The target is a bacterial bifunctional deaminase-reductase C-terminal domain-containing protein from Actinomycetes, possibly just one domain of it: MGRVIVSVALSVDGYTEGPGADMSAMPLDESFNVHNAALIRGAGRLLYGGNTYRQMVGYWPTVPDNPDASDAEQEIARRMADGMPVTVVSDSLTEEDTGPWREQTTIVRRTDDLAAIAALRAEDGDTVVFGSRTLWSRLLAEGLVDQLVLMIGPKLVAGDTPAFSGVPATGLTLIDVTRHTDSPAVVLRYQVGEP

The starting design is a 79-residue minibinder: SDDDEDREEFRRLYRKMQQEPLRPEEYVRLWELIRRLLRRLAADGDDGEEYRRLREVAKLVARYFRQRSMPNADDDDDD

Predicted structure:
Amino acid sequence: MGRVIVSVALSVDGYTEGPGADMSAMPLDESFNVHNAALIRGAGRLLYGGNTYRQMVGYWPTVPDNPDASDAEQEIARRMADGMPVTVVSDSLTEEDTGPWREQTTIVRRTDDLAAIAALRAEDGDTVVFGSRTLWSRLLAEGLVDQLVLMIGPKLVAGDTPAFSGVPATGLTLIDVTRHTDSPAVVLRYQVGEP
Amino acid sequence: SDDDEDREEFRRLYRKMQQEPLRPEEYVRLWELIRRLLRRLAADGDDGEEYRRLREVAKLVARYFRQRSMPNADDDDDD
């Protein structure tokens, strides 16, 4: 049985972006890449919303040729280039939009999304969800998230929309607390559900 | 020329980024333009001021994509 794991990078005050959806306000350092590489190393597949997918397929295939990318970024890019399975929930994404990930991508329409994700939980291998907020909020509300992983950076950003706005009150059980060496970020791992 | 059009669009998006956060599709477009311009300059053996500036802008834009495990406000896949 595979778990559905939602991974969110947060400010201390619970935002993923600053005012006006300013992603550059977020306090993320190289430990963010190291953390994400470790999650992807353990994953059987990734799950994205359509807009996040379009951004990722525009970026990660370019990374092997980027001399400024870190070792962690190169590890992520290699895993993707080696055919990491990707599921994308989108009503508008076409097969043509999948570009270099065509052979590894499964497109799921929103009408079928909950059934498809429930089926992924029944299969072996974990599914890691990185974005977007619309997708993880829906999954949390429908009881389809097994673990929530929070990487919290040392900043108050006072954004417009909290990362978990619209999610019902949800009990969590602490599994793990980790700090990466020489980073001010803290990683919290929770099982979703009451203790 | 295609190169001139790419340079003009790059300047517009880069100036916009310095004034306000870009929309997600604009970051993808800016990244694509930077890559095309760097590729052309490298093919010509040009490592001058424009090449170095584009490398620095590329580093800034790449940080946006490293942050992509986070949502953006413009996720339009919801009907």

The binder's second helix lies against target Gln55, Tyr59 and Thr62. Its third runs past target Asp68 into a largely hydrophobic site around Met23, Met26, Leu28 and Phe130, and its acidic tail reaches target Arg54, Arg110 and Ser132. All structures and binding effects here are predictions from modelled interfaces, not measurements.

## Mutant 1

With p.Phe65Leu and p.Pro71Arg, affinity is estimated to be higher than that of the starting design. Both changes lie in the third helix. Leu65 keeps target Tyr59 but gives up Gln55. Pro71 packs against target Thr16, Ser132, Arg133 and Trp136, whereas Arg71 hydrogen-bonds to the target backbone at Thr16, Met23 and Met26 and lies along Leu28 and Phe32. That added anchoring may explain the gain, though neither change is isolated. This becomes the running best.

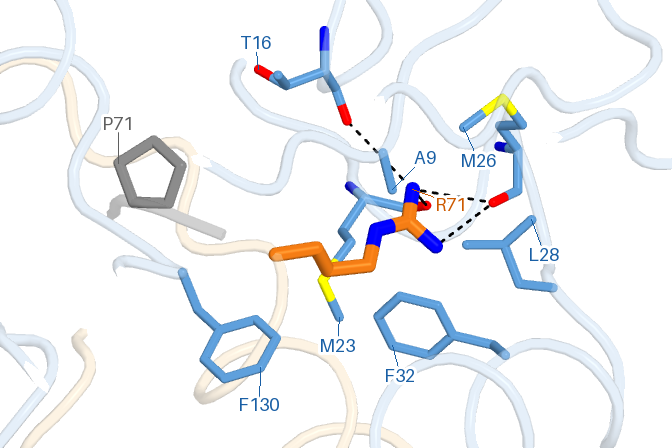
p.Pro71Arg near target Thr16, Met23 and Met26, with the old binder laid onto the new pose, the old side chain gray, the new orange and target residues blue. Only one of the repeated predictions is pictured each time, with dashes for its possible hydrogen bonds; the text counts only contacts that most of the models share.

## Mutant 2

Assuming the binder acquires p.Leu65Ile and p.Arg68Tyr, the complex is predicted to be less stable. Ile65 still meets target Tyr59, and Tyr68 still meets target Met23 and Gln55, but Arg68's salt bridge to target Glu17 is gone. That loss could matter, as could isoleucine's poorer fit to a helix.

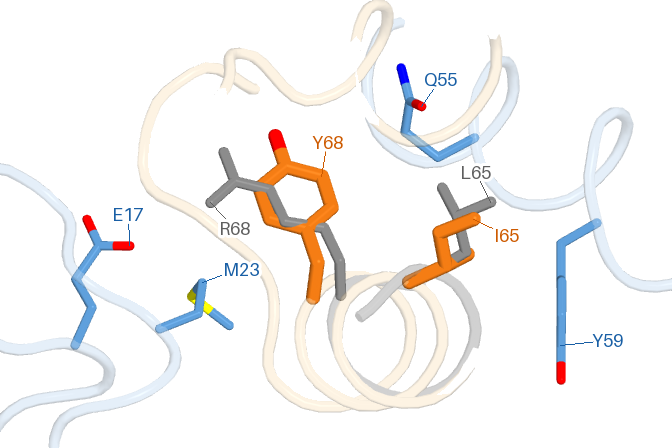
p.Leu65Ile and p.Arg68Tyr with target Glu17, Met23, Gln55 and Tyr59.

## Mutant 3

The predicted outcome of p.Val28Ile, p.Arg55Tyr and p.Asp79Gln is a loss of engagement. Ile28, in the second helix, adds contact with target Arg54. Tyr55, in the third, reduces a salt bridge with target Asp68 to a hydrogen bond, and Gln79 abandons the tail's hydrogen bonds to target Ser90, Asp91 and Ser92. These polar losses plausibly outweigh the extra packing.

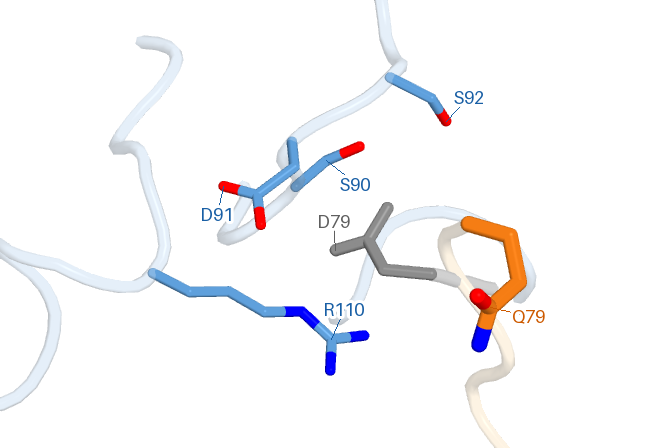
p.Asp79Gln with target Ser90, Asp91, Ser92 and Arg110.

## Mutant 4

The p.Leu38Arg, p.Asn72Arg and p.Asp74Pro variant's affinity is estimated to be far lower than that of the running best. Arg38, in the second helix, pairs with target Asp68, where leucine has no steady contact. In the tail, Arg72 trades asparagine's hydrogen bond to target Thr52 for a salt bridge with Glu17, while binder Arg68 loses its own bridge to that glutamate. Position 74 only grazes the target either way. Arginine may be poorly accommodated at 72.

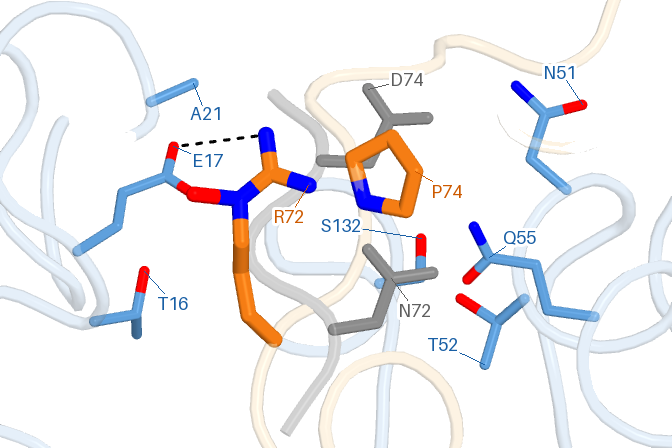
p.Asn72Arg and p.Asp74Pro with target Glu17, Asn51, Thr52 and Ser132.

## Mutant 5

With p.Arg55Glu and p.Leu65Phe, the complex is expected to be much less stable. No reliable pose emerges, so the new contacts are unknown. Glu55 would put a negative charge where arginine pairs with target Asp68, making repulsion a reasonable suspect, but restoring phenylalanine beside target Tyr59 may also contribute.

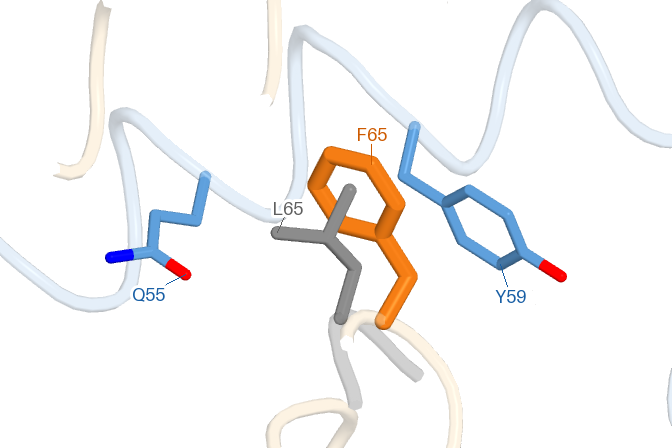
p.Leu65Phe with target Gln55 and Tyr59.

## Mutant 6

For p.Gln19Arg, p.Asn72Tyr and p.Asp75Ala, predicted engagement is essentially unchanged. Position 19, in the first helix, has no steady contact before or after. Tyr72 keeps target Ser132 but loses Thr52, and Ala75 forfeits a salt bridge to target Arg133. A new backbone hydrogen bond from binder Ala73 to that arginine may compensate. Evidently bulk alone need not be costly at 72. The running best stays.

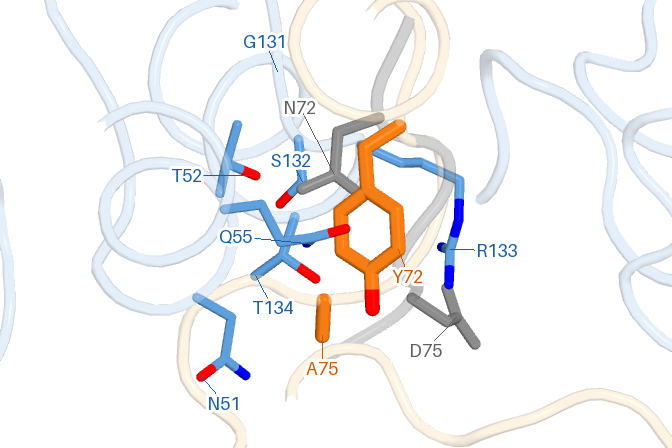
p.Asn72Tyr and p.Asp75Ala with target Thr52, Ser132, Arg133 and Thr134.

## Mutant 7

The p.Val28Leu and p.Asp74Pro variant's affinity is estimated to exceed that of the running best. Binder Leu28 extends valine's contact with target Gln55 to Gly58. Pro74 packs against target Glu17 and Thr161 and makes a backbone hydrogen bond to Arg133, where aspartate only brushes the surface. Proline may steady the tail, and seems unlikely to explain mutant 4 by itself. Both changes carry forward.

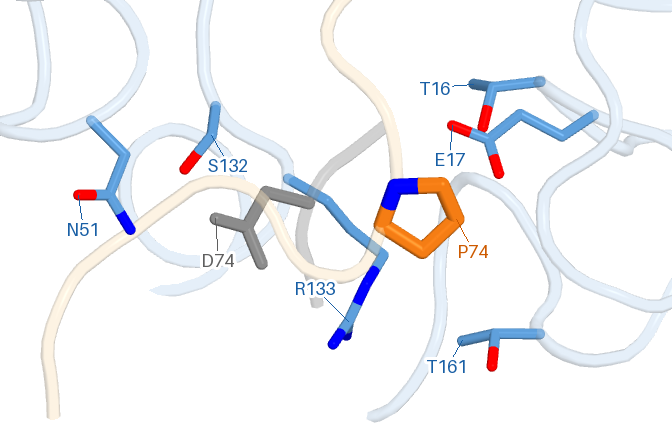
p.Asp74Pro with target Glu17, Arg133 and Thr161.

## Mutant 8

If the binder takes p.Leu38Arg, p.Gln67Tyr and p.Asn72Arg, the modelled complex is far less stable. Arg38 again bridges to target Asp68. In the third helix, Tyr67 adds target Met26 and Leu28 to glutamine's packing against Met23 and Phe32, and moves its hydrogen bond from the target's Leu28 backbone to that of Thr16. Arg72, however, loses asparagine's hold on target Phe130, Gly131, Ser132 and Trp136. Both mutants with Arg38 and Arg72 fare badly, and the contacts cast more suspicion on Arg72.

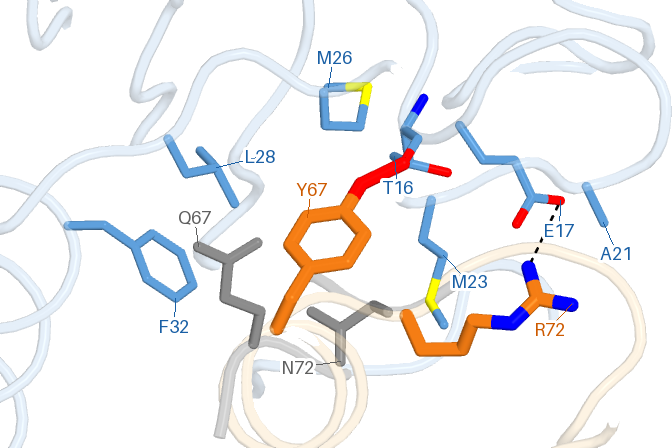
p.Gln67Tyr and p.Asn72Arg with target Thr16, Met23, Met26, Leu28 and Phe32.

## Mutant 9

The computed outcome of p.Leu38Arg, p.Gln67Tyr and p.Arg71Gly is improved engagement. Arg38 and Tyr67 repeat their contacts from mutant 8, but here Asn72 stays. Gly71 surrenders arginine's extensive contacts for a backbone hydrogen bond to target Ala9. Tyr67 covers much the same surface as Arg71, so glycine may give the ring room. The contrast with mutant 8 could reflect this, the retained asparagine, or both. All three changes are kept.

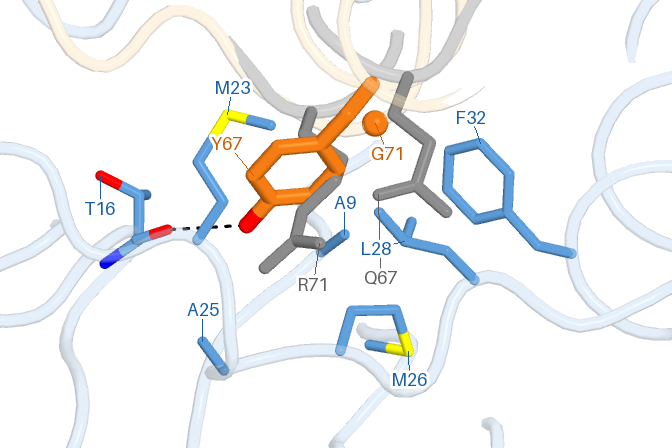
p.Gln67Tyr and p.Arg71Gly with target Ala9, Thr16, Met23, Met26, Leu28 and Phe32.

## Mutant 10

The p.Glu25Leu, p.Met70Asn and p.Pro74Glu variant's affinity is estimated to fall far below that of the running best. Position 25, in the second helix, goes from marginal contact to none that persists, and Glu74 gains a salt bridge to target Arg133. Met70, late in the third helix, sits among target Asn36, Ile40, Met56, Trp60, Ile76 and Phe130, while Asn70 reaches only Phe32. A short polar side chain in this greasy pocket is the likeliest cause.

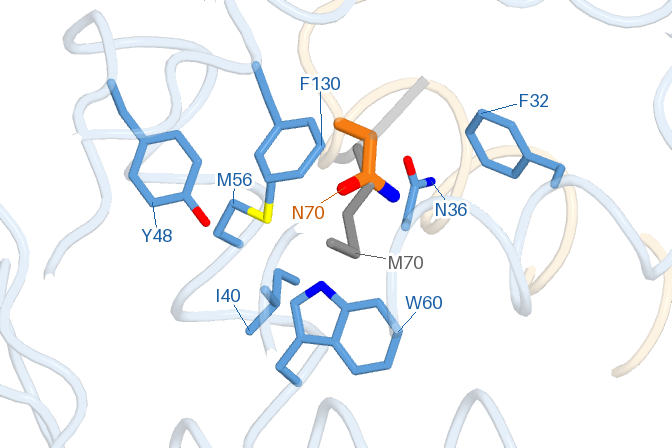
p.Met70Asn with target Phe32, Ile40, Met56, Trp60 and Phe130.

## Mutant 11

Given p.Tyr67Glu and p.Asp79Ala, the complex is predicted to lose stability. Glu67 retains only target Leu28, dropping tyrosine's other packing and its hydrogen bond to the Thr16 backbone. A carboxylate is a poor match for this hydrophobic patch. Ala79 also loses a salt bridge to target Arg110, so either change could be responsible.

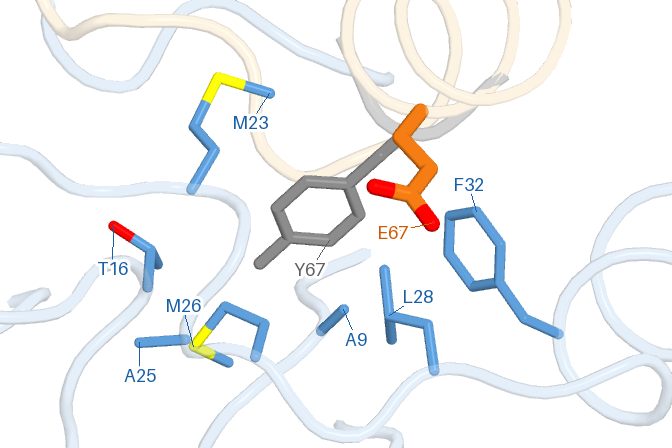
p.Tyr67Glu with target Thr16, Met23, Met26, Leu28 and Phe32.

## Mutant 12

With p.Arg68Leu and p.Asp79Leu, predicted engagement hardly moves. Leu68 packs against target Met23 and Gln55 just as arginine does, and Leu79 replaces the salt bridge to target Arg110 with packing. That bridge seems dispensable, which points toward position 67 in mutant 11. Neither change is kept.

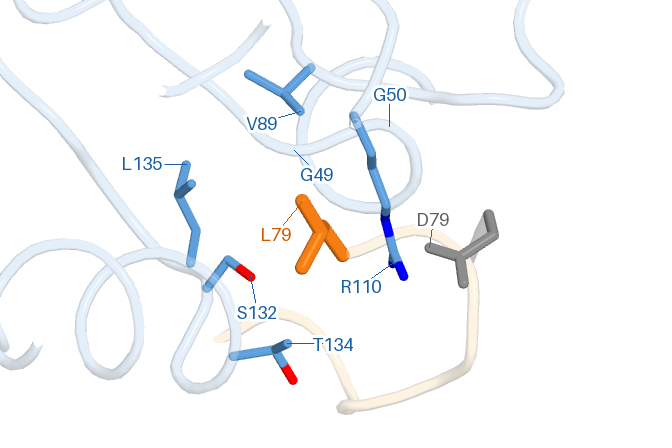
p.Asp79Leu with target Val89, Arg110 and Leu135, the old binder laid onto the new pose.

## Mutant 13

The p.Ser69Thr, p.Met70Leu and p.Asp75Ala variant's affinity is estimated to be higher than that of the running best. Thr69, in the third helix, keeps serine's hydrogen bond to target Trp60 and now packs against it too. Leu70 holds most of methionine's pocket, exchanging target Ile40 for Phe32. Ala75 gives up only a faint contact with target Arg133. A snugger hydrophobic fit is plausible, though the credit cannot be divided. This is the new running best.

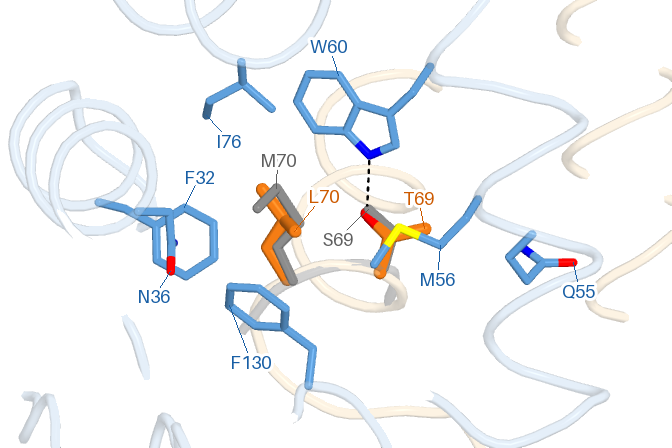
p.Ser69Thr and p.Met70Leu with target Phe32, Met56, Trp60, Ile76 and Phe130.

## Mutant 14

Should the binder acquire p.Pro24Leu and p.Arg55Gln, the complex is expected to be less stable. Leu24, in the second helix, packs against target Gln55, which proline scarcely reaches. Binder Gln55 hydrogen-bonds to target Asp68 but lacks arginine's complementary charge. Binder Leu70 also slips from target Met56 and Ile76, for reasons the local contacts do not explain.

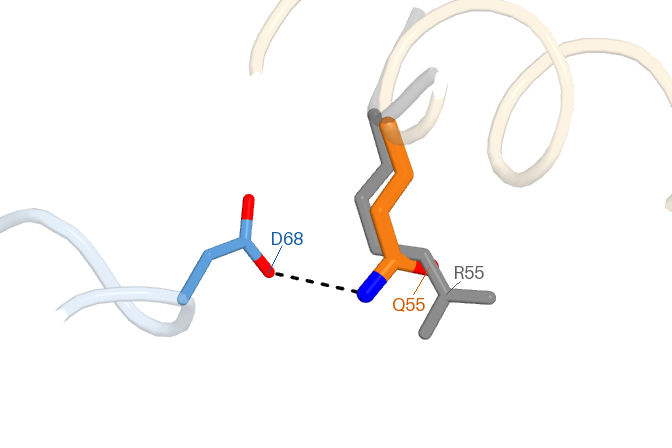
p.Arg55Gln with target Asp68.

## Mutant 15

The modelled outcome of p.Leu65Tyr and p.Arg66Ala is weaker engagement. Tyr65 adds target Gln55 to leucine's contact with Tyr59. Its neighbor Ala66 touches only target Phe32, whereas arginine hydrogen-bonds to Asn33, pairs with Glu73 and lies against Tyr59 and Trp60. Removing that network probably costs more than the ring adds.

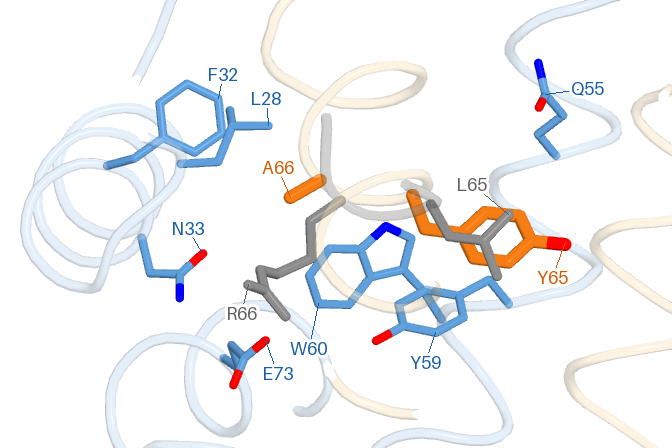
p.Leu65Tyr and p.Arg66Ala with target Asn33, Tyr59, Trp60 and Glu73.

## What this target wants

The overall best is mutant 13, predicted to bind far better than the start, with a confidently modelled interface: SDDDEDREEFRRLYRKMQQEPLRPEEYLRLWELIRRLRRRLAADGDDGEEYRRLREVAKLVARYLRYRTLGNAPADDDD

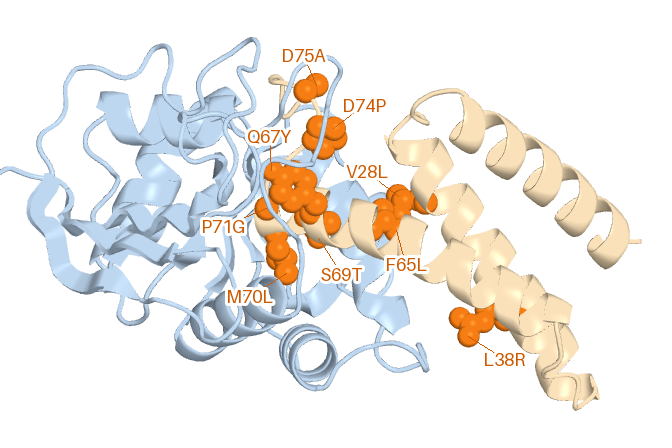
The final complex, target pale blue and binder pale orange, with side chains that differ from the start as orange spheres.

Because changes come in groups, each preference is an inference. The predictions favor an interface carried by the binder's third helix. Position 70 suits a hydrophobic side chain such as leucine, filling the pocket at target Met56, Trp60 and Phe130, with threonine at 69 bonding to Trp60. Position 67 suits tyrosine against target Met23, Met26, Leu28 and Phe32, accompanied by glycine at 71. Leucine serves at binder 65 and 28, on the target helix bearing Gln55 and Tyr59, alongside binder Trp31.

Around this core, the predictions favor arginine at binder 66 for target Glu73, and at 38 and 55 for target Asp68. The tail does well with Asn72 and Pro74, and tolerates losing the charge at 75 or 79 in some combinations. They argue against a short polar residue at 70, an acid at 67 or 55, stripping the side chain from 66, and arginine at 72.